# Mutating a minibinder against ribosomal protein L38

The target is 60S ribosomal protein L38 from Mucoromycota.

Target sequence: MEFDWCPSAKGLKTEPSNEYQGTIEPKQVQDIKQFLEIARRKDAKSGRIKKKGSQTKFKVRCSRYLYTLVINDAAKAEKLKQSLPPTLLIETIKN

Starting binder sequence: MEELFAYITQIIEADSVKEARRILRRAERAAARMPPSRLVEAARMFMHNIVVMMAGNPAQPVDPDNRPFTFQQVKRMGRRNFKNLRAWVAANQ

Modelled complex:
């Protein structure tokens, strides 16, 4: 577990250690406001938005956790998408 | 801000992580000479996030939705999200 932040076993040259390395634990969030606070953190780097019917799943990658919020209201999901920080690299997955 | 936008474009179009890191170092020096602002900090964070993702670690993820993005995916994400950053900066000047 502590070894997950250590140099990789890739061979020729190890990458610098950083918090992006290693296993990321999933963590579900139920509150939109809480999710926005998480997305505004300095350690939030990227995200994925996946639509499945009327359900939209938001995922934000931080240093330790992959935070997930599920929204069943398309209008609220669109508002949240537009409220995400501009520094966050988002990929939207269709279908 | 246009100077930092030019650096962002160069980073997005870089053909290697090494080149992207070199451009980032120049951009950080330029940002350090600018008055502190939320706009400058947002551009710095945006560039940093692109370069970190370009350097990605292909470690096997526990969650399939947590798979690392490829170098080409990061470039595409950079181009798309740069439009959003420009719009946000314009609205917040």
């Amino acid at each position: 577990m502590e070894f997950d932040w250590c140099p990789s076993a890739k061979g020729l040259k190890t990458e610098p250690s950083n918090e992006y390395q290693g296993t990321i634990e999933p963590k579900q969030v139920q509150d939109i406001k809480q999710f926005l606070e998480i997305a505004r953190r300095k350690d939030a780097k990227s995200g994925r938005i996946k639509k499945k019917g009327s359900q939209t799943k938001f995922k934000v990658r931080c240093s330790r956790y992959l935070y997930t919020l599920v929204i069943n209201d398309a209008a609220k999901a669109e508002k949240l998408k537009q409220s995400l920080p501009p520094t966050l690299l988002i990929e939207t997955i269709k279908n | 801000m246009e100077e930092l936008f030019a650096y962002i474009t160069q980073i997005i179009e870089a053909d290697s992580v090494k080149e992207a890191r070199r451009i980032l170092r120049r951009a950080e020096r330029a940002a350090a000479r600018m008055p502190p602002s939320r706009l400058v900090e947002a551009a710095r964070m945006f560039m940093h996030n692109i370069v970190v993702m370009m350097a990605g670690n292909p470690a096997q993820p526990v969650d399939p939705d947590n798979r690392p993005f490829t170098f080409q995916q990061v470039k595409r994400m950079g181009r798309r999200n740069f439009k959003n950053l420009r719009a946000w900066v314009a609205a917040n000047q």

Every structure and outcome described here comes from computational prediction, and none has been measured.

## Proline 58 to alanine

Changing proline 58 to alanine in a binder loop is predicted to strengthen binding. Proline makes no lasting contact, while alanine just grazes target Tyr20. Farther away, binder Arg38 and Glu41 now meet target Pro7, and Glu41 hydrogen-bonds to the backbone of target Ala9. A more flexible loop may let these contacts settle. This variant becomes the parent, the best design so far, on which new mutations are made and judged.

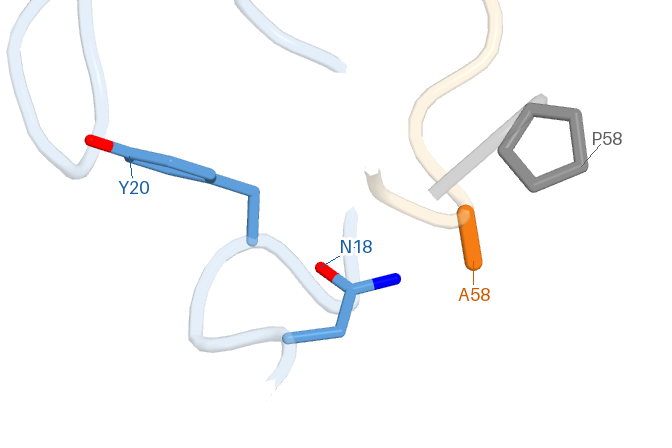
Proline 58 to alanine near target Asn18 and Tyr20, with the old binder laid onto the new pose, the old side chain gray, the new one orange and target residues blue. The close-ups each come from a single predicted structure, whose polar contacts are dashed; the text follows the consensus of the predictions, so the two can differ.

## Valine 62 to methionine

Mutating valine 62 to methionine, in the same loop, is expected to hurt. Neither side chain holds on to the target, but binder Ala42 loses target Pro7, and binder Met45 loses target Ala9. Nothing at position 62 explains these distant losses. Valine stays.

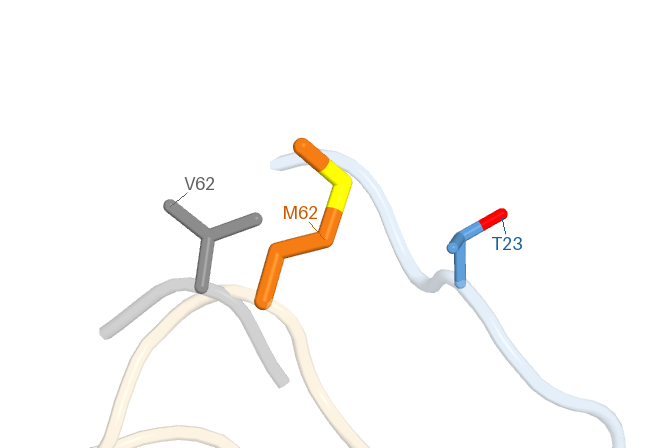
Valine 62 to methionine, with target Thr23.

## Glutamate 41 to alanine and methionine 53 to histidine

With glutamate 41 to alanine and methionine 53 to histidine, both in helix 3, predicted affinity falls sharply. Alanine gives up the glutamate's contact with target Pro7 and its hydrogen bond to the Ala9 backbone. Histidine keeps the methionine's partners, target Ser46 and Leu89, adding a hydrogen bond to Ser46 and contact with Lys45.

The binder shifts, however, and its Arg38, Ala42 and Arg44 leave the target's Pro7–Ala9 loop. Losing the glutamate is a plausible cause, but the two effects cannot be separated. Both mutations are dropped.

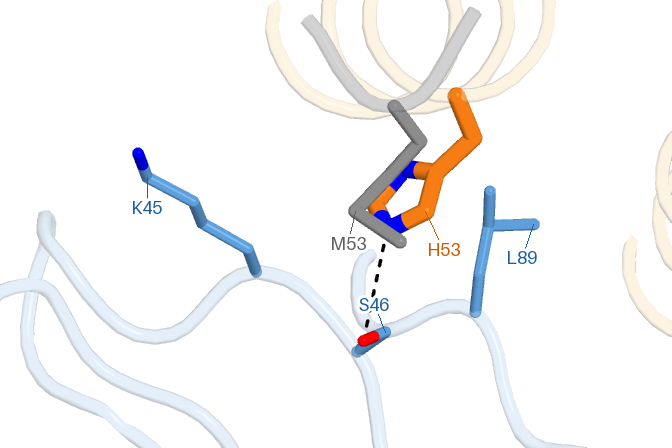
Methionine 53 to histidine, with target Lys45, Ser46 and Leu89.

## Glutamate 41 to arginine

The variant carrying glutamate 41 to arginine comes out far behind in the prediction. Like alanine, arginine fails to engage target Pro7 and Ala9, and binder Arg38, Ala42 and Arg44 again let go of that loop. A new salt bridge from binder Asp65 to target Lys50 does not compensate.

Glutamate can accept a hydrogen bond from a backbone NH, which neither replacement side chain can do. That bond probably anchors the surrounding patch, and the parent keeps Glu41.

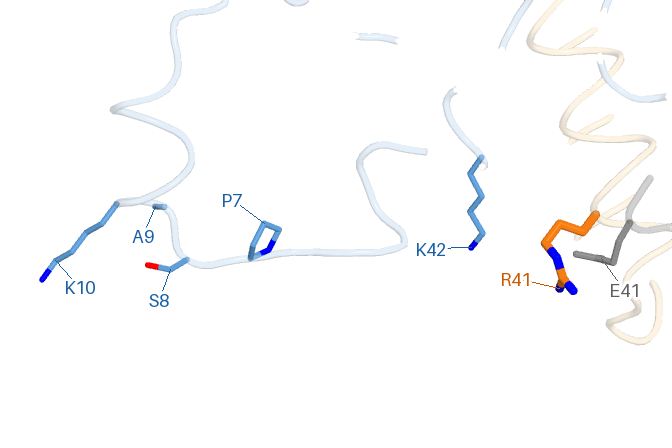
Glutamate 41 to arginine, with target Pro7, Ser8, Ala9, Lys10 and Lys42.

## Arginine 38 to serine and aspartate 65 to leucine

Computed binding goes down steeply when arginine 38 to serine, in helix 3, is combined with aspartate 65 to leucine, in a loop. The short serine loses target Pro7. Leucine preserves the backbone hydrogen bond to target Arg48 and lies against Lys50 and Lys59, but without a charge it cannot keep the aspartate's salt bridge to Lys59.

The binder also moves, pulling its Glu41 and Ala42 away from the Pro7 loop. Either mutation could be responsible, and neither is kept.

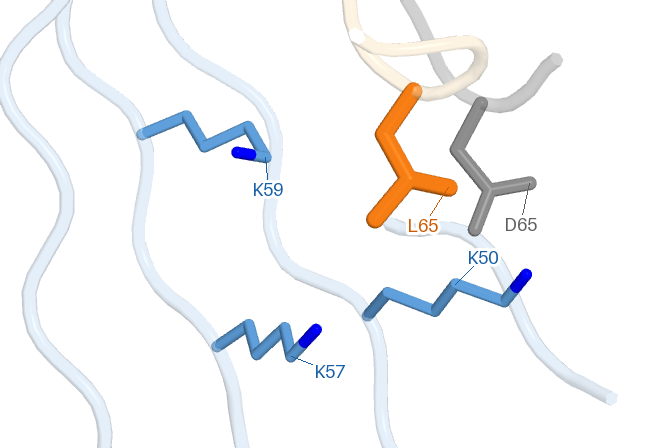
Aspartate 65 to leucine near target Lys50, Lys57 and Lys59, with the old binder laid onto the new pose.

## Phenylalanine 69 to tryptophan

The loop mutation phenylalanine 69 to tryptophan is predicted to weaken binding. Phenylalanine rests against target Arg48 and Glu91. Tryptophan retains both, reaches target Ser46 and hydrogen-bonds to Glu91. Yet binder Arg38 and Ala42 lose target Pro7, and binder Met45 loses target Ser8. The larger ring may gain its local contacts at the expense of the fit along helix 3, so phenylalanine remains.

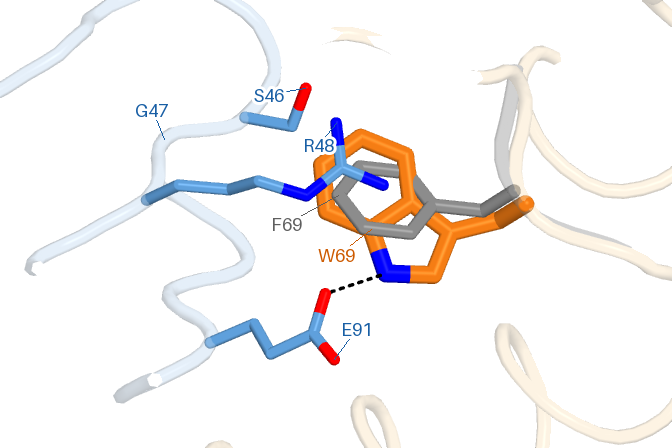
Phenylalanine 69 to tryptophan, with target Ser46, Gly47, Arg48 and Glu91.

## Asparagine 49 to serine

Mutating asparagine 49 to serine in helix 3 is expected to hurt badly. Asparagine lies against target Lys45 and hydrogen-bonds to the backbone of target Thr87. Serine is also polar but may be too short to bridge that gap. The variant cannot be placed reliably on the target, so its contacts are unknown and this explanation is tentative. Asparagine is retained.

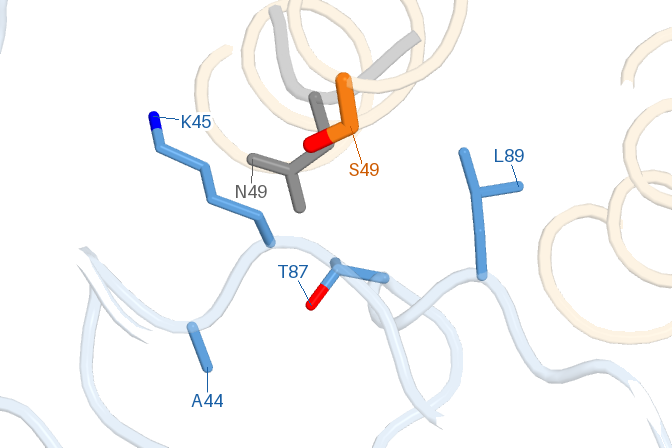
Asparagine 49 to serine, with target Ala44, Lys45, Thr87 and Leu89.

## Leucine 24 to tyrosine and asparagine 84 to arginine

Together, leucine 24 to tyrosine in helix 2 and asparagine 84 to arginine in helix 4 come out ahead in the prediction. Tyrosine contacts target Pro16, as leucine does. At position 84, asparagine only brushes target Pro86, whereas arginine hydrogen-bonds to the backbone of target Leu84, Pro85 and Leu88.

Arginine's long reach and donor-rich tip suit a loop with exposed carbonyls. This is the more visible change, though neither mutation is tested alone. Both pass into the new parent.

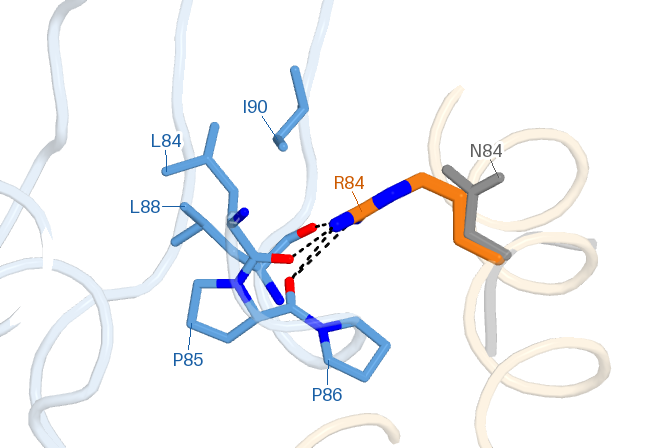
Asparagine 84 to arginine, with target Leu84, Pro85, Pro86, Leu88 and Ile90.

## Alanine 91 to glutamate

Changing alanine 91 to glutamate, late in helix 4, leaves computed binding about level. Neither residue engages the target, so the added charge has no apparent partner there. The parent is unchanged.

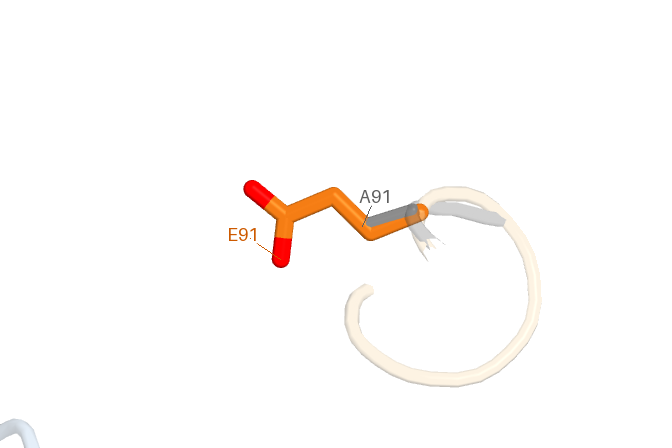
Alanine 91 to glutamate, with no target residue near enough to draw.

## Arginine 38 to glutamate

Predicted affinity holds steady with arginine 38 to glutamate. In the current parent, this helix 3 arginine touches target Cys6 and Pro7, and glutamate does the same. Tolerance of a charge reversal suggests that the contact relies on the side chain's carbon stem. With no clear gain, arginine stays.

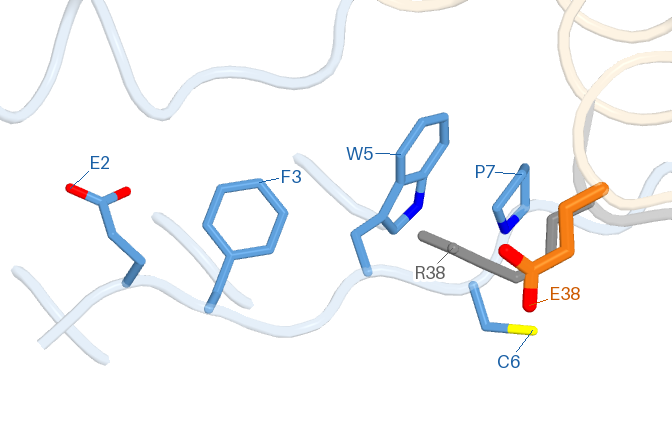
Arginine 38 to glutamate, with target Glu2, Phe3, Trp5, Cys6 and Pro7.

## Methionine 77 to isoleucine

Mutating methionine 77 to isoleucine in helix 4 makes little difference to the prediction. Both hydrophobic side chains cover target Leu89 and Glu91, so either shape seems to fit. New contacts elsewhere, including binder Tyr24 with target Thr14 and binder Asn49 with target Leu89, bring no clear benefit. Methionine is kept.

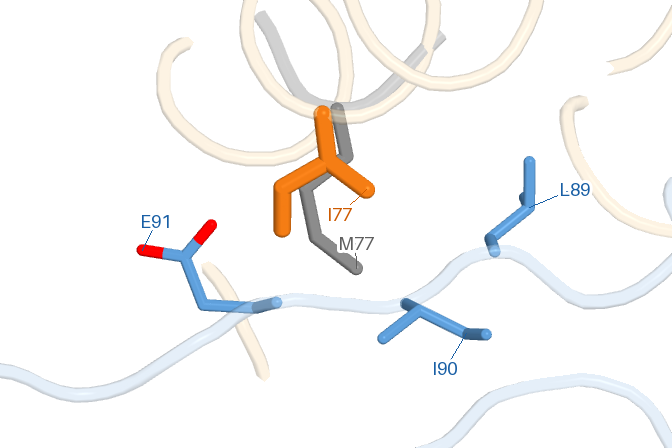
Methionine 77 to isoleucine, with target Leu89, Ile90 and Glu91.

## Arginine 38 to glutamine

The mutation arginine 38 to glutamine is expected neither to help nor to hurt. Glutamine loses target Cys6 but still reaches Pro7. Positive, negative and neutral side chains thus fare alike here, and all are long enough to touch the proline ring. The parent retains arginine.

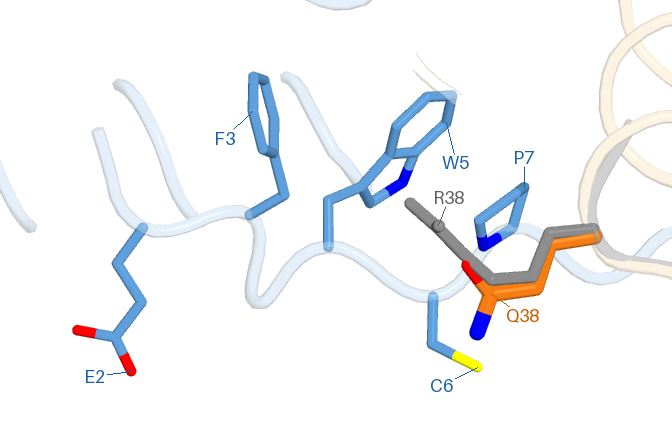
Arginine 38 to glutamine, with target Glu2, Phe3, Trp5, Cys6 and Pro7.

## Asparagine 81 to glutamate

With asparagine 81 to glutamate in helix 4, computed binding goes down. Both residues touch target Leu89, but only asparagine hydrogen-bonds to the backbone of target Ile90. Nearby, binder Arg84 loses its bond to the Leu88 backbone.

A carboxylate lacks the amide's donor group and would be unwelcome beside backbone carbonyls, which may explain the result. Gains elsewhere, such as a hydrogen bond from binder Asn57 to target Arg61, fall short, and the mutation is discarded.

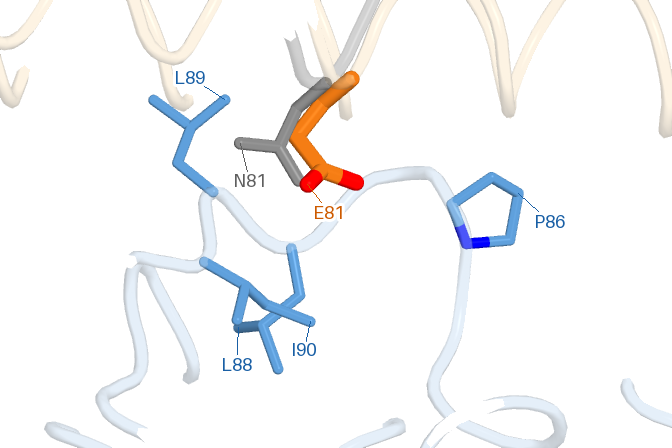
Asparagine 81 to glutamate, with target Pro86, Leu88, Leu89 and Ile90.

## Arginine 38 to glutamate and alanine 58 to proline

Pairing arginine 38 to glutamate with alanine 58 to proline leaves predicted affinity essentially unchanged. Glutamate again preserves the contacts with target Cys6 and Pro7, while the restored proline gives up alanine's contact with target Tyr20.

Since the glutamate is neutral by itself, alanine's earlier advantage seems to depend on context and is not apparent in this parent. Neither mutation is adopted.

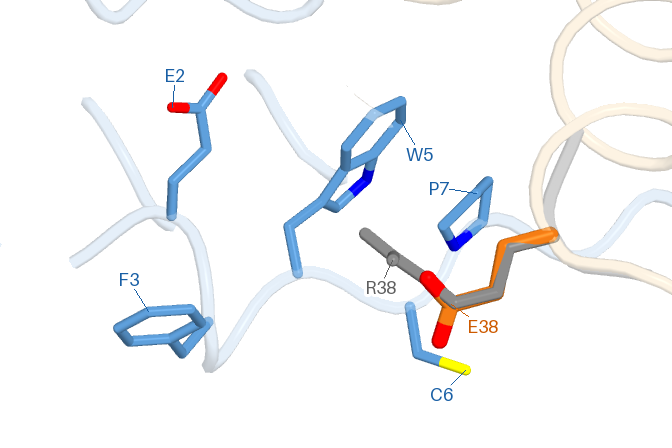
Arginine 38 to glutamate, with target Glu2, Phe3, Trp5, Cys6 and Pro7.

## Glutamine 93 to glutamate

The variant with glutamine 93 to glutamate finishes about even with the parent in the prediction. This residue ends the binder chain and stays clear of the target in both forms, so its charge probably matters little. Glutamine remains.

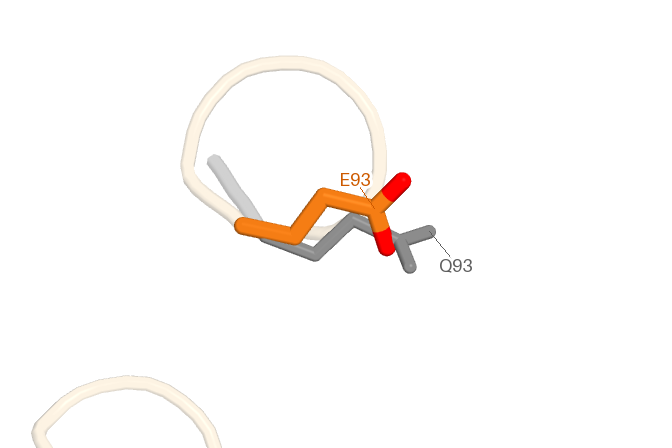
Glutamine 93 to glutamate, with no target residue near enough to draw.

## Asparagine 66 to glutamate

Changing asparagine 66 to glutamate in a binder loop is predicted to strengthen binding. Asparagine touches target Leu66 and hydrogen-bonds to target Arg61. Glutamate keeps the leucine contact but loses the hydrogen bond, while binder Asn57 gains contact with target Gln21.

These contacts do not readily explain the improvement. A negative charge may suit the neighborhood of target Arg48 and Arg61, although no salt bridge to either appears. This variant becomes the parent.

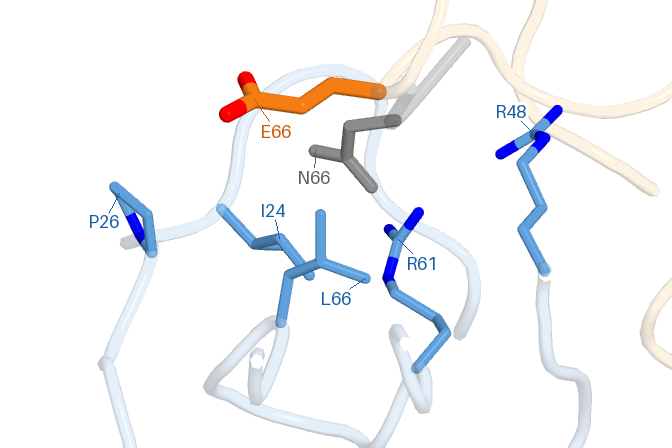
Asparagine 66 to glutamate, with target Ile24, Pro26, Arg48, Arg61 and Leu66.

## The resulting design

The best design overall carries leucine 24 to tyrosine, proline 58 to alanine, asparagine 66 to glutamate and asparagine 84 to arginine. It comes out far ahead of the starting binder in the prediction, with a confidently modelled interface.

Final binder sequence: MEELFAYITQIIEADSVKEARRIYRRAERAAARMPPSRLVEAARMFMHNIVVMMAGNAAQPVDPDERPFTFQQVKRMGRRNFKRLRAWVAANQ

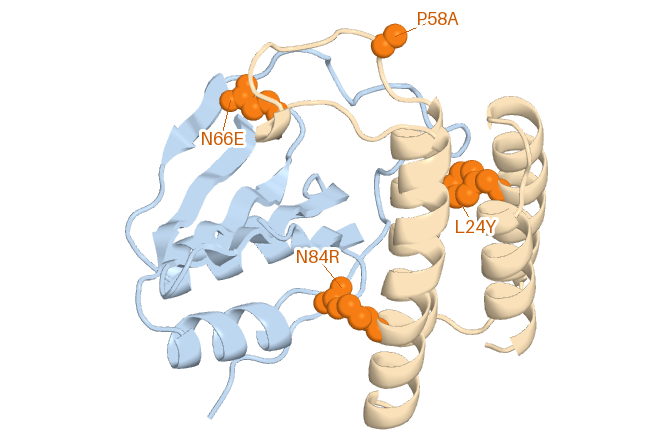
The final complex, with the target pale blue, the binder pale orange and side chains that differ from the start shown as orange spheres.

## What the target wants from a binder

The predictions favor side chains that hydrogen-bond to the target's exposed backbone. Binder Glu41 serves target Ala9, while Asn49, Asn81 and Arg84 serve the stretch from target Leu84 to Ile90. These positions appear to need both adequate reach and the appropriate donor or acceptor.

Alongside those bonds, binder Phe46, Ile50, Met53 and Met77 form a hydrophobic surface over target Leu89, with isoleucine equally acceptable at 77. Binder Tyr24 meets target Pro16, and position 38 accepts long side chains of any charge against target Pro7. Acidic residues at binder positions 65 and 66 appear to suit the basic surface around target Lys59 and Arg61.

The predictions argue against replacing Glu41, shortening Asn49, making position 81 acidic, or putting methionine at 62 or tryptophan at 69. Added charge at binder positions 91 and 93 offers nothing. Several variants that fall behind gain contacts in one place while losing the target's Pro7–Ala9 loop, so the favored designs are those that keep helix 3 seated against it.